# Fitting a minibinder to a KH domain

An arginine, long and positively charged, sits on a helix near the start of our target, a type 1 KH domain-containing protein from Spirurina. The binder is a helical miniprotein of 76 residues.

Target sequence: MHICRKALQILSEHEKAMKNLGPPLRVGNIDLDDRERNYVGSSKSELRIPISGQLDGGFIEVRAQKQLPADDFITSQVELELNKNNMKIIIYDDGDWI

Starting binder: SMEEDIKEIKIIFKIFAGDPEVKKYFKKFLNAESDEEKVKVLEELAKFYREVEGNPVMADIFEELAEELKEEIKNQ

This is the structural model for those sequences.
């Protein structure tokens, strides 16, 4: 869950994303049956985390990777998908994903 | 460091402080008389999420924070 905590910290510092959600926030349960969007692979991992605020809700999509099997995953991209606004906001991108 | 861990814990609490249970535990965390008591507060909140709310994502978050704070105490 370290990836989840890192993504939430990044989100909390993103002014536009936080304004659209409207804190305080709630985190929902991850749909682990959706393995295309929620997986931990040998070098890549993705999580699609349900999130809601007072004004809008949606999903945080967290994409992380590592170079060697013994390395820790490093967050490469965090994207907020908003339901009401039909918006996707890249809130973090190190340029290395895909 | 202890200071960095406590700062992260406060950020996490503030994100979710609209939940009355989170706000209640945040007050307990801030008013704790020792770092060991702070760990206990986090463990109790994690247990609440796992057993009462049935929210394993939130439970895992606070369990991980508790374990990291516990490790920091051990290193002092």
């Amino acid at each position: 869950m370290h990836i989840c905590r890192k993504a939430l910290q990044i989100l909390s510092e993103h002014e536009k994303a936080m304004k659209n959600l409207g804190p305080p926030l709630r985190v929902g349960n991850i749909d682990l049956d959706d393995r295309e969007r929620n997986y931990v692979g040998s070098s890549k991992s993705e999580l699609r985390i349900p999130i809601s605020g007072q004004l809008d809700g949606g999903f945080i999509e967290v994409r992380a990777q590592k170079q060697l099997p013994a390395d820790d995953f490093i967050t490469s991209q965090v994207e907020l998908e908003l339901n009401k606004n039909n918006m996707k906001i890249i809130i973090y991108d190190d340029g290395d994903w895909i | 460091s202890m200071e960095e861990d406590i700062k992260e814990i406060k950020i996490i609490f503030k994100i979710f402080a609209g939940d009355p249970e989170v706000k209640k535990y945040f007050k307990k965390f801030l008013n704790a008389e020792s770092d060991e008591e702070k760990v206990k507060v986090l463990e109790e909140l994690a247990k609440f999420y796992r057993e009462v709310e049935g929210n394993p994502v939130m439970a895992d978050i606070f369990e991980e924070l508790a374990e990291e704070l516990k490790e920091e105490i051990k290193n002092q």

Nothing here is measured in a laboratory: every structure and outcome is a computed prediction. Each variant is compared with its parent, the best design so far, and its changes carry forward only if it does better. Changed positions always belong to the binder.

## The binder's first and fourth helices

Does L to G at position 65 make a better or a worse binder? A worse one, as predicted. Neither version has a reliable placement on the target, so contacts cannot say why. Glycine may destabilise the fourth helix, where this position lies.

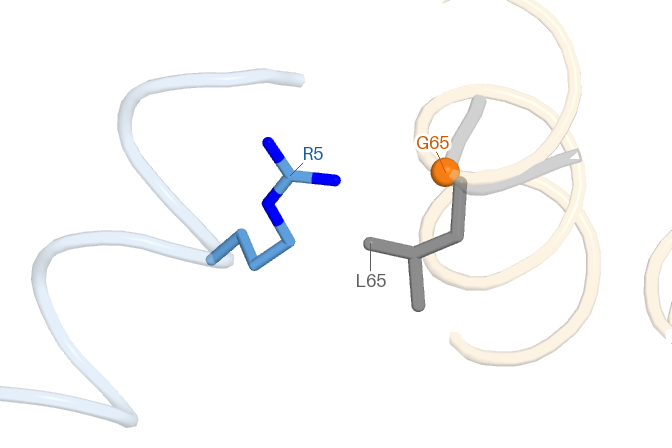
L to G at position 65, with target R5; old side chains are gray, new ones orange and target residues blue. Dashes in these pictures mark polar contacts in a single prediction; some don't hold up in repeat predictions, and the text doesn't count them.

With E to D at position 8 and L to V at position 65, is binding tightened or loosened? Seemingly neither, in the prediction. These changes shorten side chains in the first and fourth helices while keeping their acidic and hydrophobic characters. The placement remains uncertain, and the parent stays.

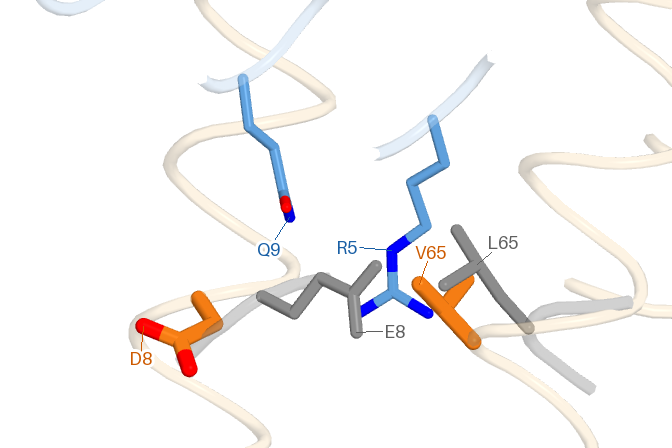
E to D at position 8 and L to V at position 65, with target R5 and Q9.

How does E to K at position 64 change binding? It erodes predicted binding. Reversing this fourth-helix charge could be unfavourable near a positive target residue, but there is no dependable complex to check.

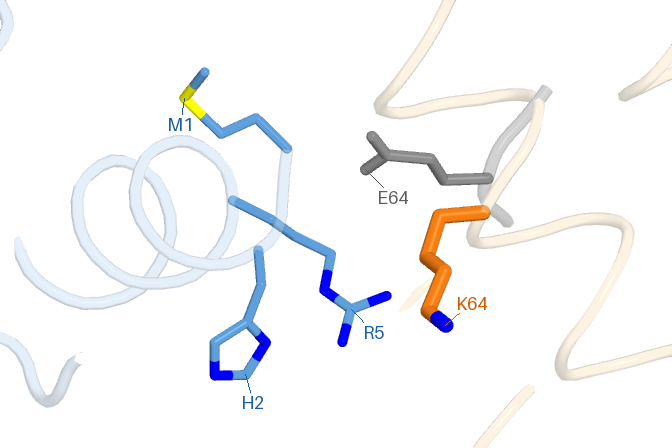
E to K at position 64, with target M1, H2 and R5.

What does I to V at position 61 do for recognition of the target? Predicted recognition improves, and this variant becomes the parent. The binder now takes a definite position, with V61 of its fourth helix resting against target R5. Removing one carbon may let the helix sit closer.

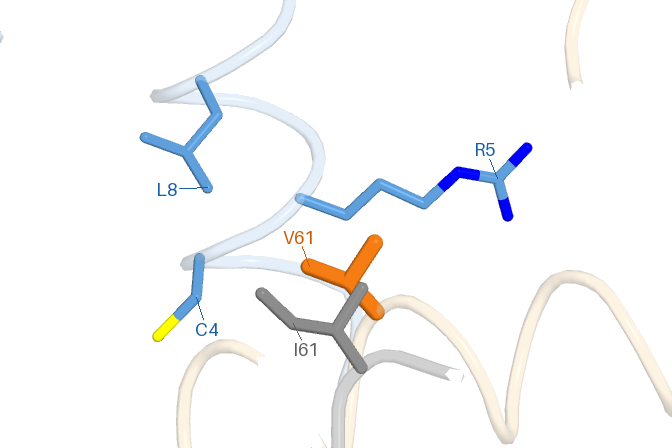
I to V at position 61, with target C4, R5 and L8.

## Along the target's loop

Tighter or looser binding after F to R at position 16? Looser, the prediction says. In the parent's first helix, F16 lies against target L8, L25 and V27, whereas the variant has no clear placement. That hydrophobic patch is probably a poor home for a charge.

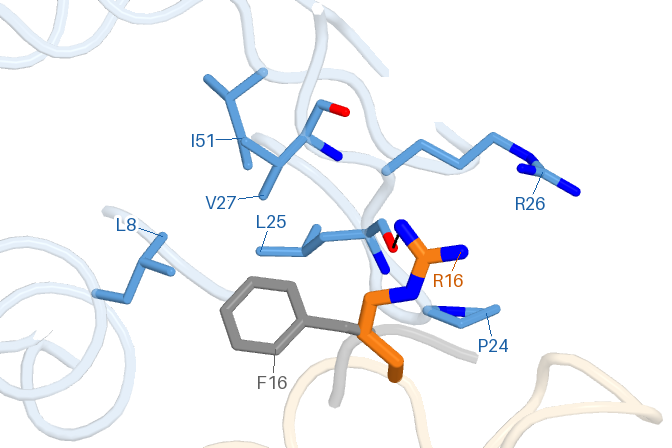
F to R at position 16, with target L8, L25, V27 and neighbours.

Is the binder better or worse with N to I at position 55? Worse, as modelled. Binder loop residue N55 hydrogen-bonds to target N29 and the backbone of target V27. Isoleucine's side chain cannot form such bonds, which may be why the docking becomes uncertain.

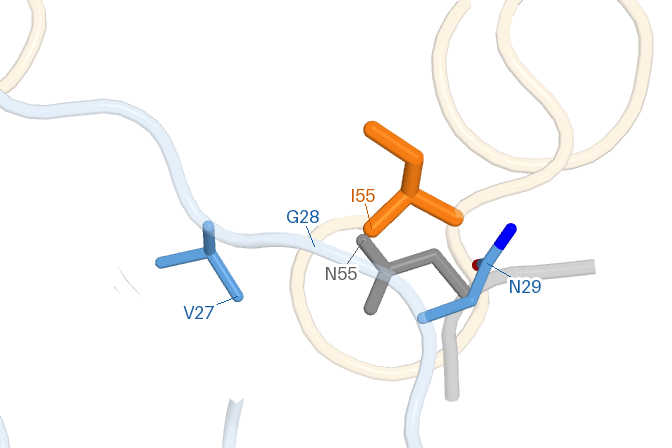
N to I at position 55, with target V27, G28 and N29.

Does G to P at position 54 tighten or loosen binding? Neither, by the look of the prediction. In the binder's loop, G54 only grazes target N29, while P54 hydrogen-bonds to it through the backbone. Binder N55 loses its own bond to that residue, suggesting an even trade. The parent keeps G54.

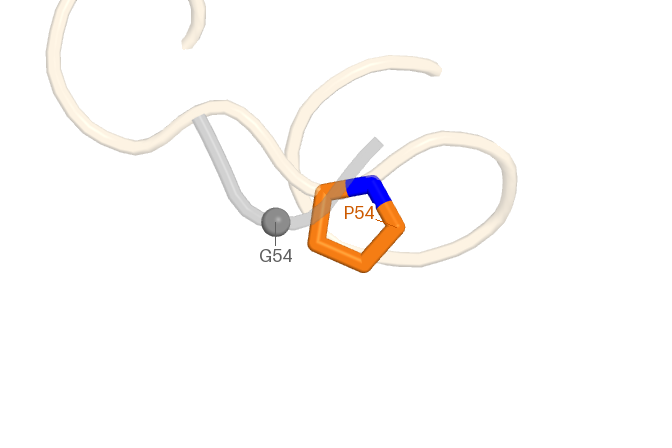
G to P at position 54.

How do K to Q at position 14 and M to R at position 58 affect binding? They erode predicted binding severely, leaving no trustworthy complex. In the parent, first-helix K14 just brushes target P24, and fourth-helix M58 leans on target V27. Putting a charge at that hydrophobic contact is a plausible cause, though the changes are not tested separately.

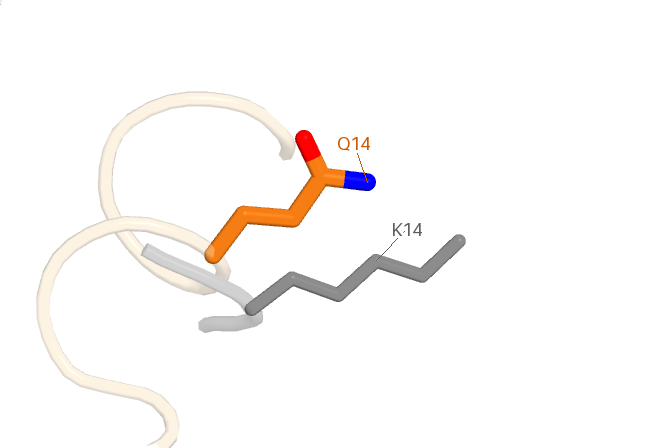
K to Q at position 14.

## Around the target's arginine

What is the effect of E to F at position 8 on recognition? Predicted recognition suffers badly. Binder E8 forms a salt bridge with target R5 and a hydrogen bond with target Q9. A phenyl ring can supply neither, and the variant finds no convincing placement.

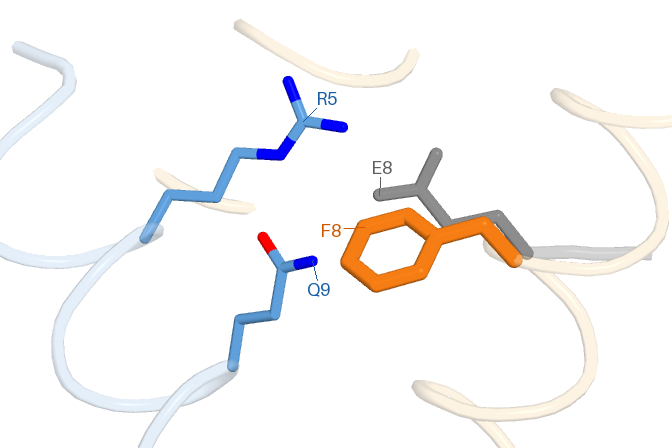
E to F at position 8, with target R5 and Q9.

Tighter or looser after E to Y at position 8 and L to M at position 65? Looser, as computed, with the docking unresolved. Both parent residues meet target R5, E8 through charge and L65 through packing. Losing the acid fits the previous result, but methionine may contribute too.

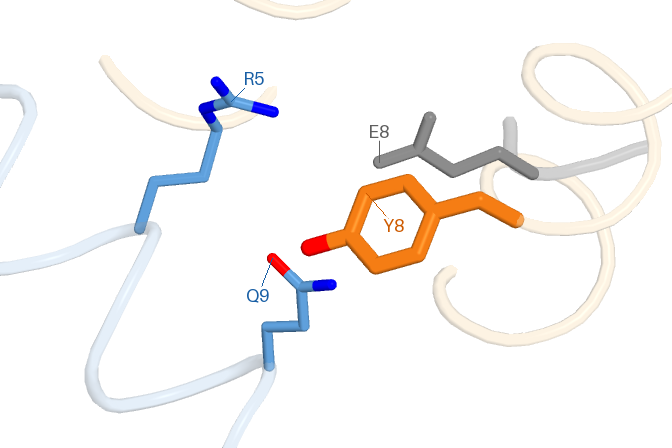
E to Y at position 8, with target R5 and Q9.

Would you expect a better or a worse binder from E to D at position 68? The prediction is a better one, which becomes the parent. Either acid at this fourth-helix position forms a salt bridge with target R5. Elsewhere, binder P56 gains contact with target I30, and binder E8 loses its hydrogen bond to target Q9. The shorter acid may keep the charge pair while allowing a better overall fit.

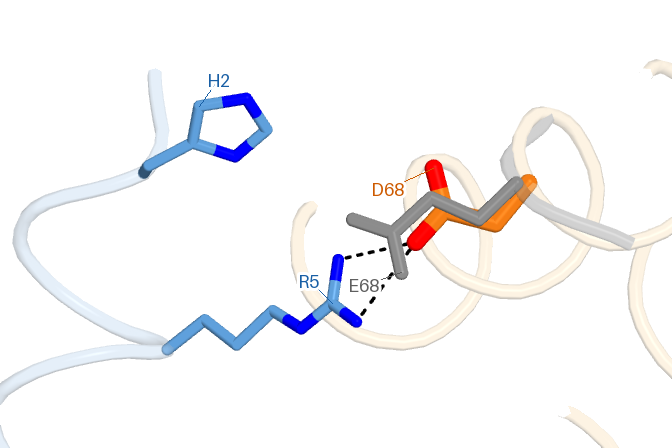
E to D at position 68, with target H2 and R5.

## Across the target's loop and helix

With E to F at position 53 and N to F at position 55, is binding tightened or loosened? Greatly loosened in the prediction, with no reliable placement. In the parent, the backbone of third-helix E53 hydrogen-bonds to target N29, while N55 bonds to target N29 and V27. Two bulky rings probably disrupt this polar network, though their separate effects are unknown.

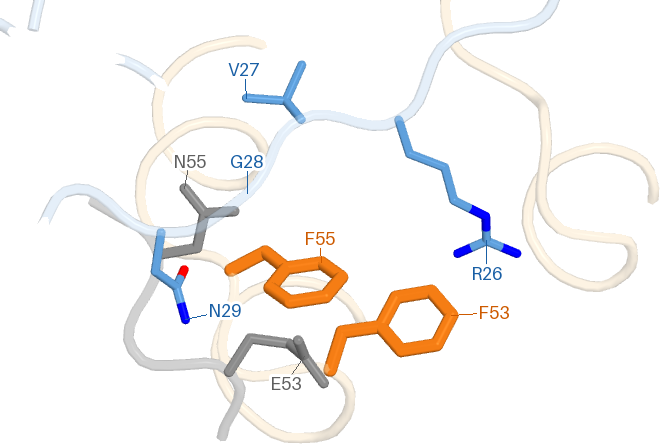
E to F at position 53 and N to F at position 55, with target R26 through N29.

What does L to Q at position 65 do to binding? It sharply erodes predicted binding. Glutamine still lies against target R5, as leucine does. Binder E8 regains its bond to target Q9, and binder P56 leaves target I30. These shifts hardly explain so large a loss; perhaps the position needs a hydrophobic side chain beside the arginine's carbon stem.

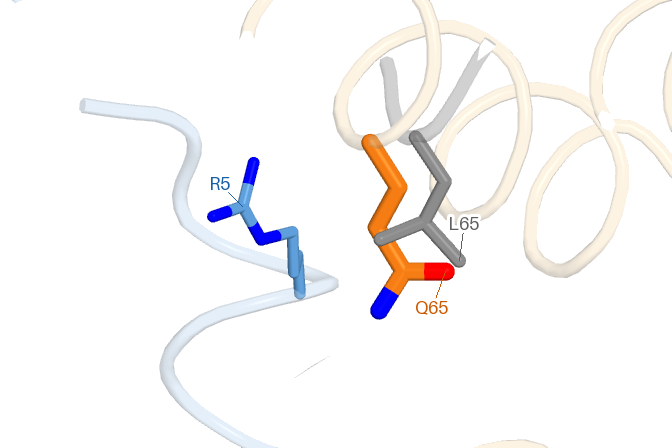
L to Q at position 65, with target R5.

How does recognition fare with D to E at position 19 and M to P at position 58? It suffers heavily in the prediction, and the complex becomes uncertain. The parent's loop residue D19 only skims target L25 and R26, while its M58 contacts target V27. Proline removes methionine's reach and may distort the helix, although the change at position 19 cannot be cleared of blame.

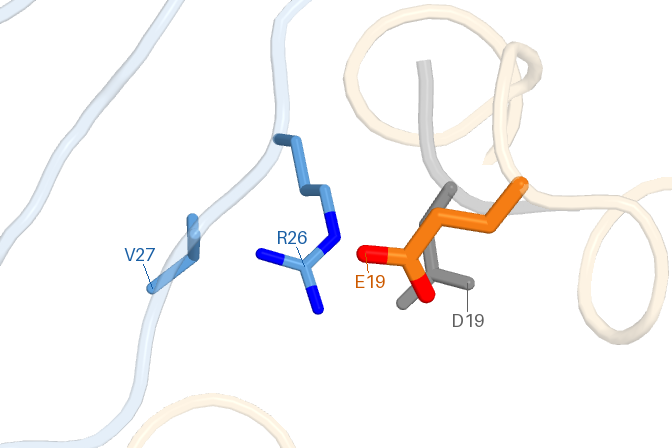
D to E at position 19, with the variant laid onto the parent's pose beside target R26 and V27.

Tighter or looser binding after F to I at position 16? Much tighter, as predicted, making this variant the parent. Where F16 touches target L8, L25 and V27, I16 keeps only V27. However, binder I15 now reaches target M18, and binder E8 both touches and hydrogen-bonds to target Q9. Binder N55 and V57 lose contacts with target V27, as does binder P56 with target I30. A smaller hydrophobic side chain may seat the first helix well enough to outweigh those losses.

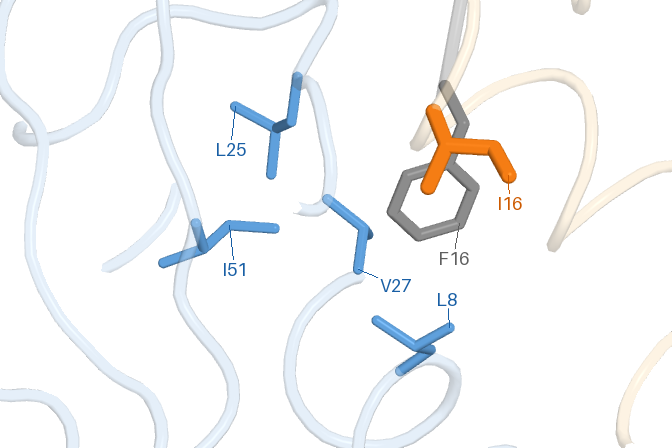
F to I at position 16, with target L8, L25, V27 and I51.

## The binder's first helix and its neighbours

Do I to P at position 15 and G to L at position 18 make a better or a worse binder? A far worse one, as computed. First-helix position 15 keeps its backbone hydrogen bond to target L25 but loses contact with target L11. Loop position 18 gives up its own backbone bond to target L25 and rests on target P24 instead. Binder I16, E53 and N55 also lose contacts with the target's loop, despite gains by binder I11 and D19. Either change could strain the backbone where the helix ends.

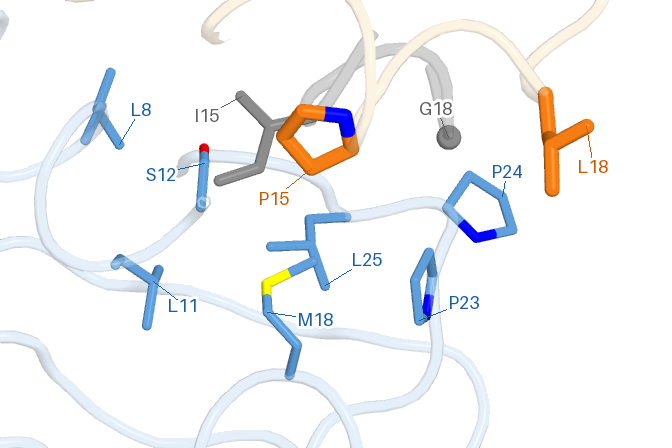
I to P at position 15 and G to L at position 18, with target L11, P24, L25 and neighbours.

Is binding tightened or loosened by I to E at position 11 and E to D at position 64? Loosened, going by the prediction. First-helix position 11 loses only a glancing contact with target S12. Binder E64 hydrogen-bonds to the backbone of target M1 and H2 and forms a salt bridge with target R5, whereas D64 scarcely reaches them. Acid length seems to matter here, though the paired change leaves that unproven.

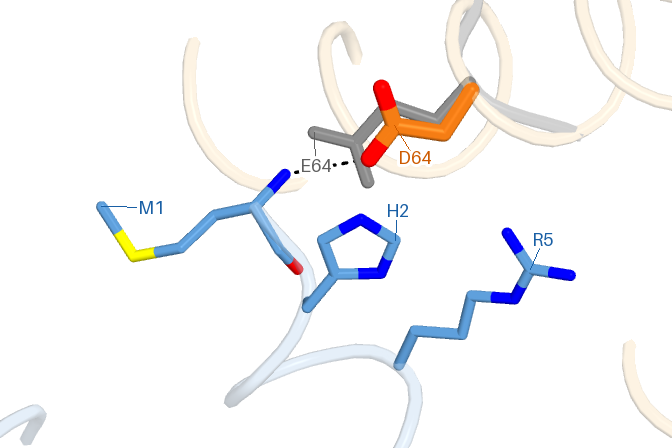
E to D at position 64, with target M1, H2 and R5.

How do D to L at position 5 and I to L at position 15 change binding? They boost predicted binding, and both first-helix changes are kept. Position 5 goes from no lasting contact to a light touch on target R5. Position 15 trades target L11 for L8, while holding target S12, M18 and L25. Binder M58 also gains contact with target L8, so hydrophobic packing may improve, but neither change earns the credit alone.

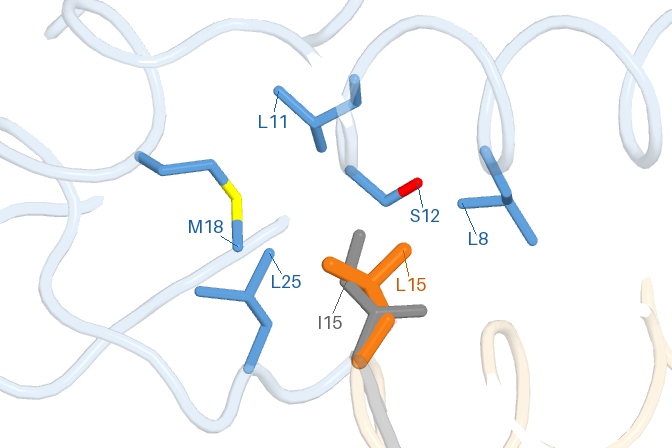
I to L at position 15, with target L8, L11, S12, M18 and L25.

## The whole interface

This last variant is the best overall, with far better predicted binding than the start. It carries L5, L15, I16, V61 and D68.

Final binder: SMEELIKEIKIIFKLIAGDPEVKKYFKKFLNAESDEEKVKVLEELAKFYREVEGNPVMADVFEELAEDLKEEIKNQ

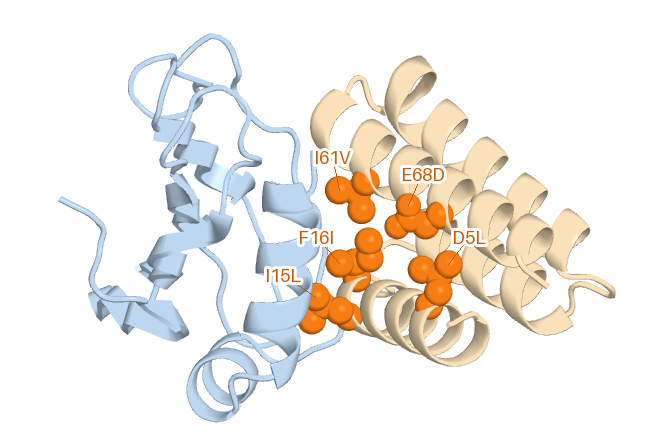
The final complex, with the target pale blue, the binder pale orange and side chains that differ from the start as orange spheres.

Around target R5, the predictions favour acids for the charged tip and hydrophobic groups alongside. Binder E8, E64 and D68 supply the salt bridges, while V61 and L65 supply the packing. Aspartate is preferred at position 68, but position 64 appears to need glutamate's reach.

For target L8, M18, L25 and V27, they favour the binder's nonpolar L15, I16 and M58, with binder V57 covering target C4, I30 and L47. The target's loop also takes hydrogen bonds, from the backbones of binder L15, G18 and E53 and from the polar binder residue N55.

The predictions disfavour an aromatic ring at binder position 8, a positive charge at 16 or 64, a hydrophobic replacement at 55, and glycine or glutamine at 65. On the weaker evidence of paired changes, they also argue against proline at 15 or 58, arginine at 58 and a bulky side chain at 18.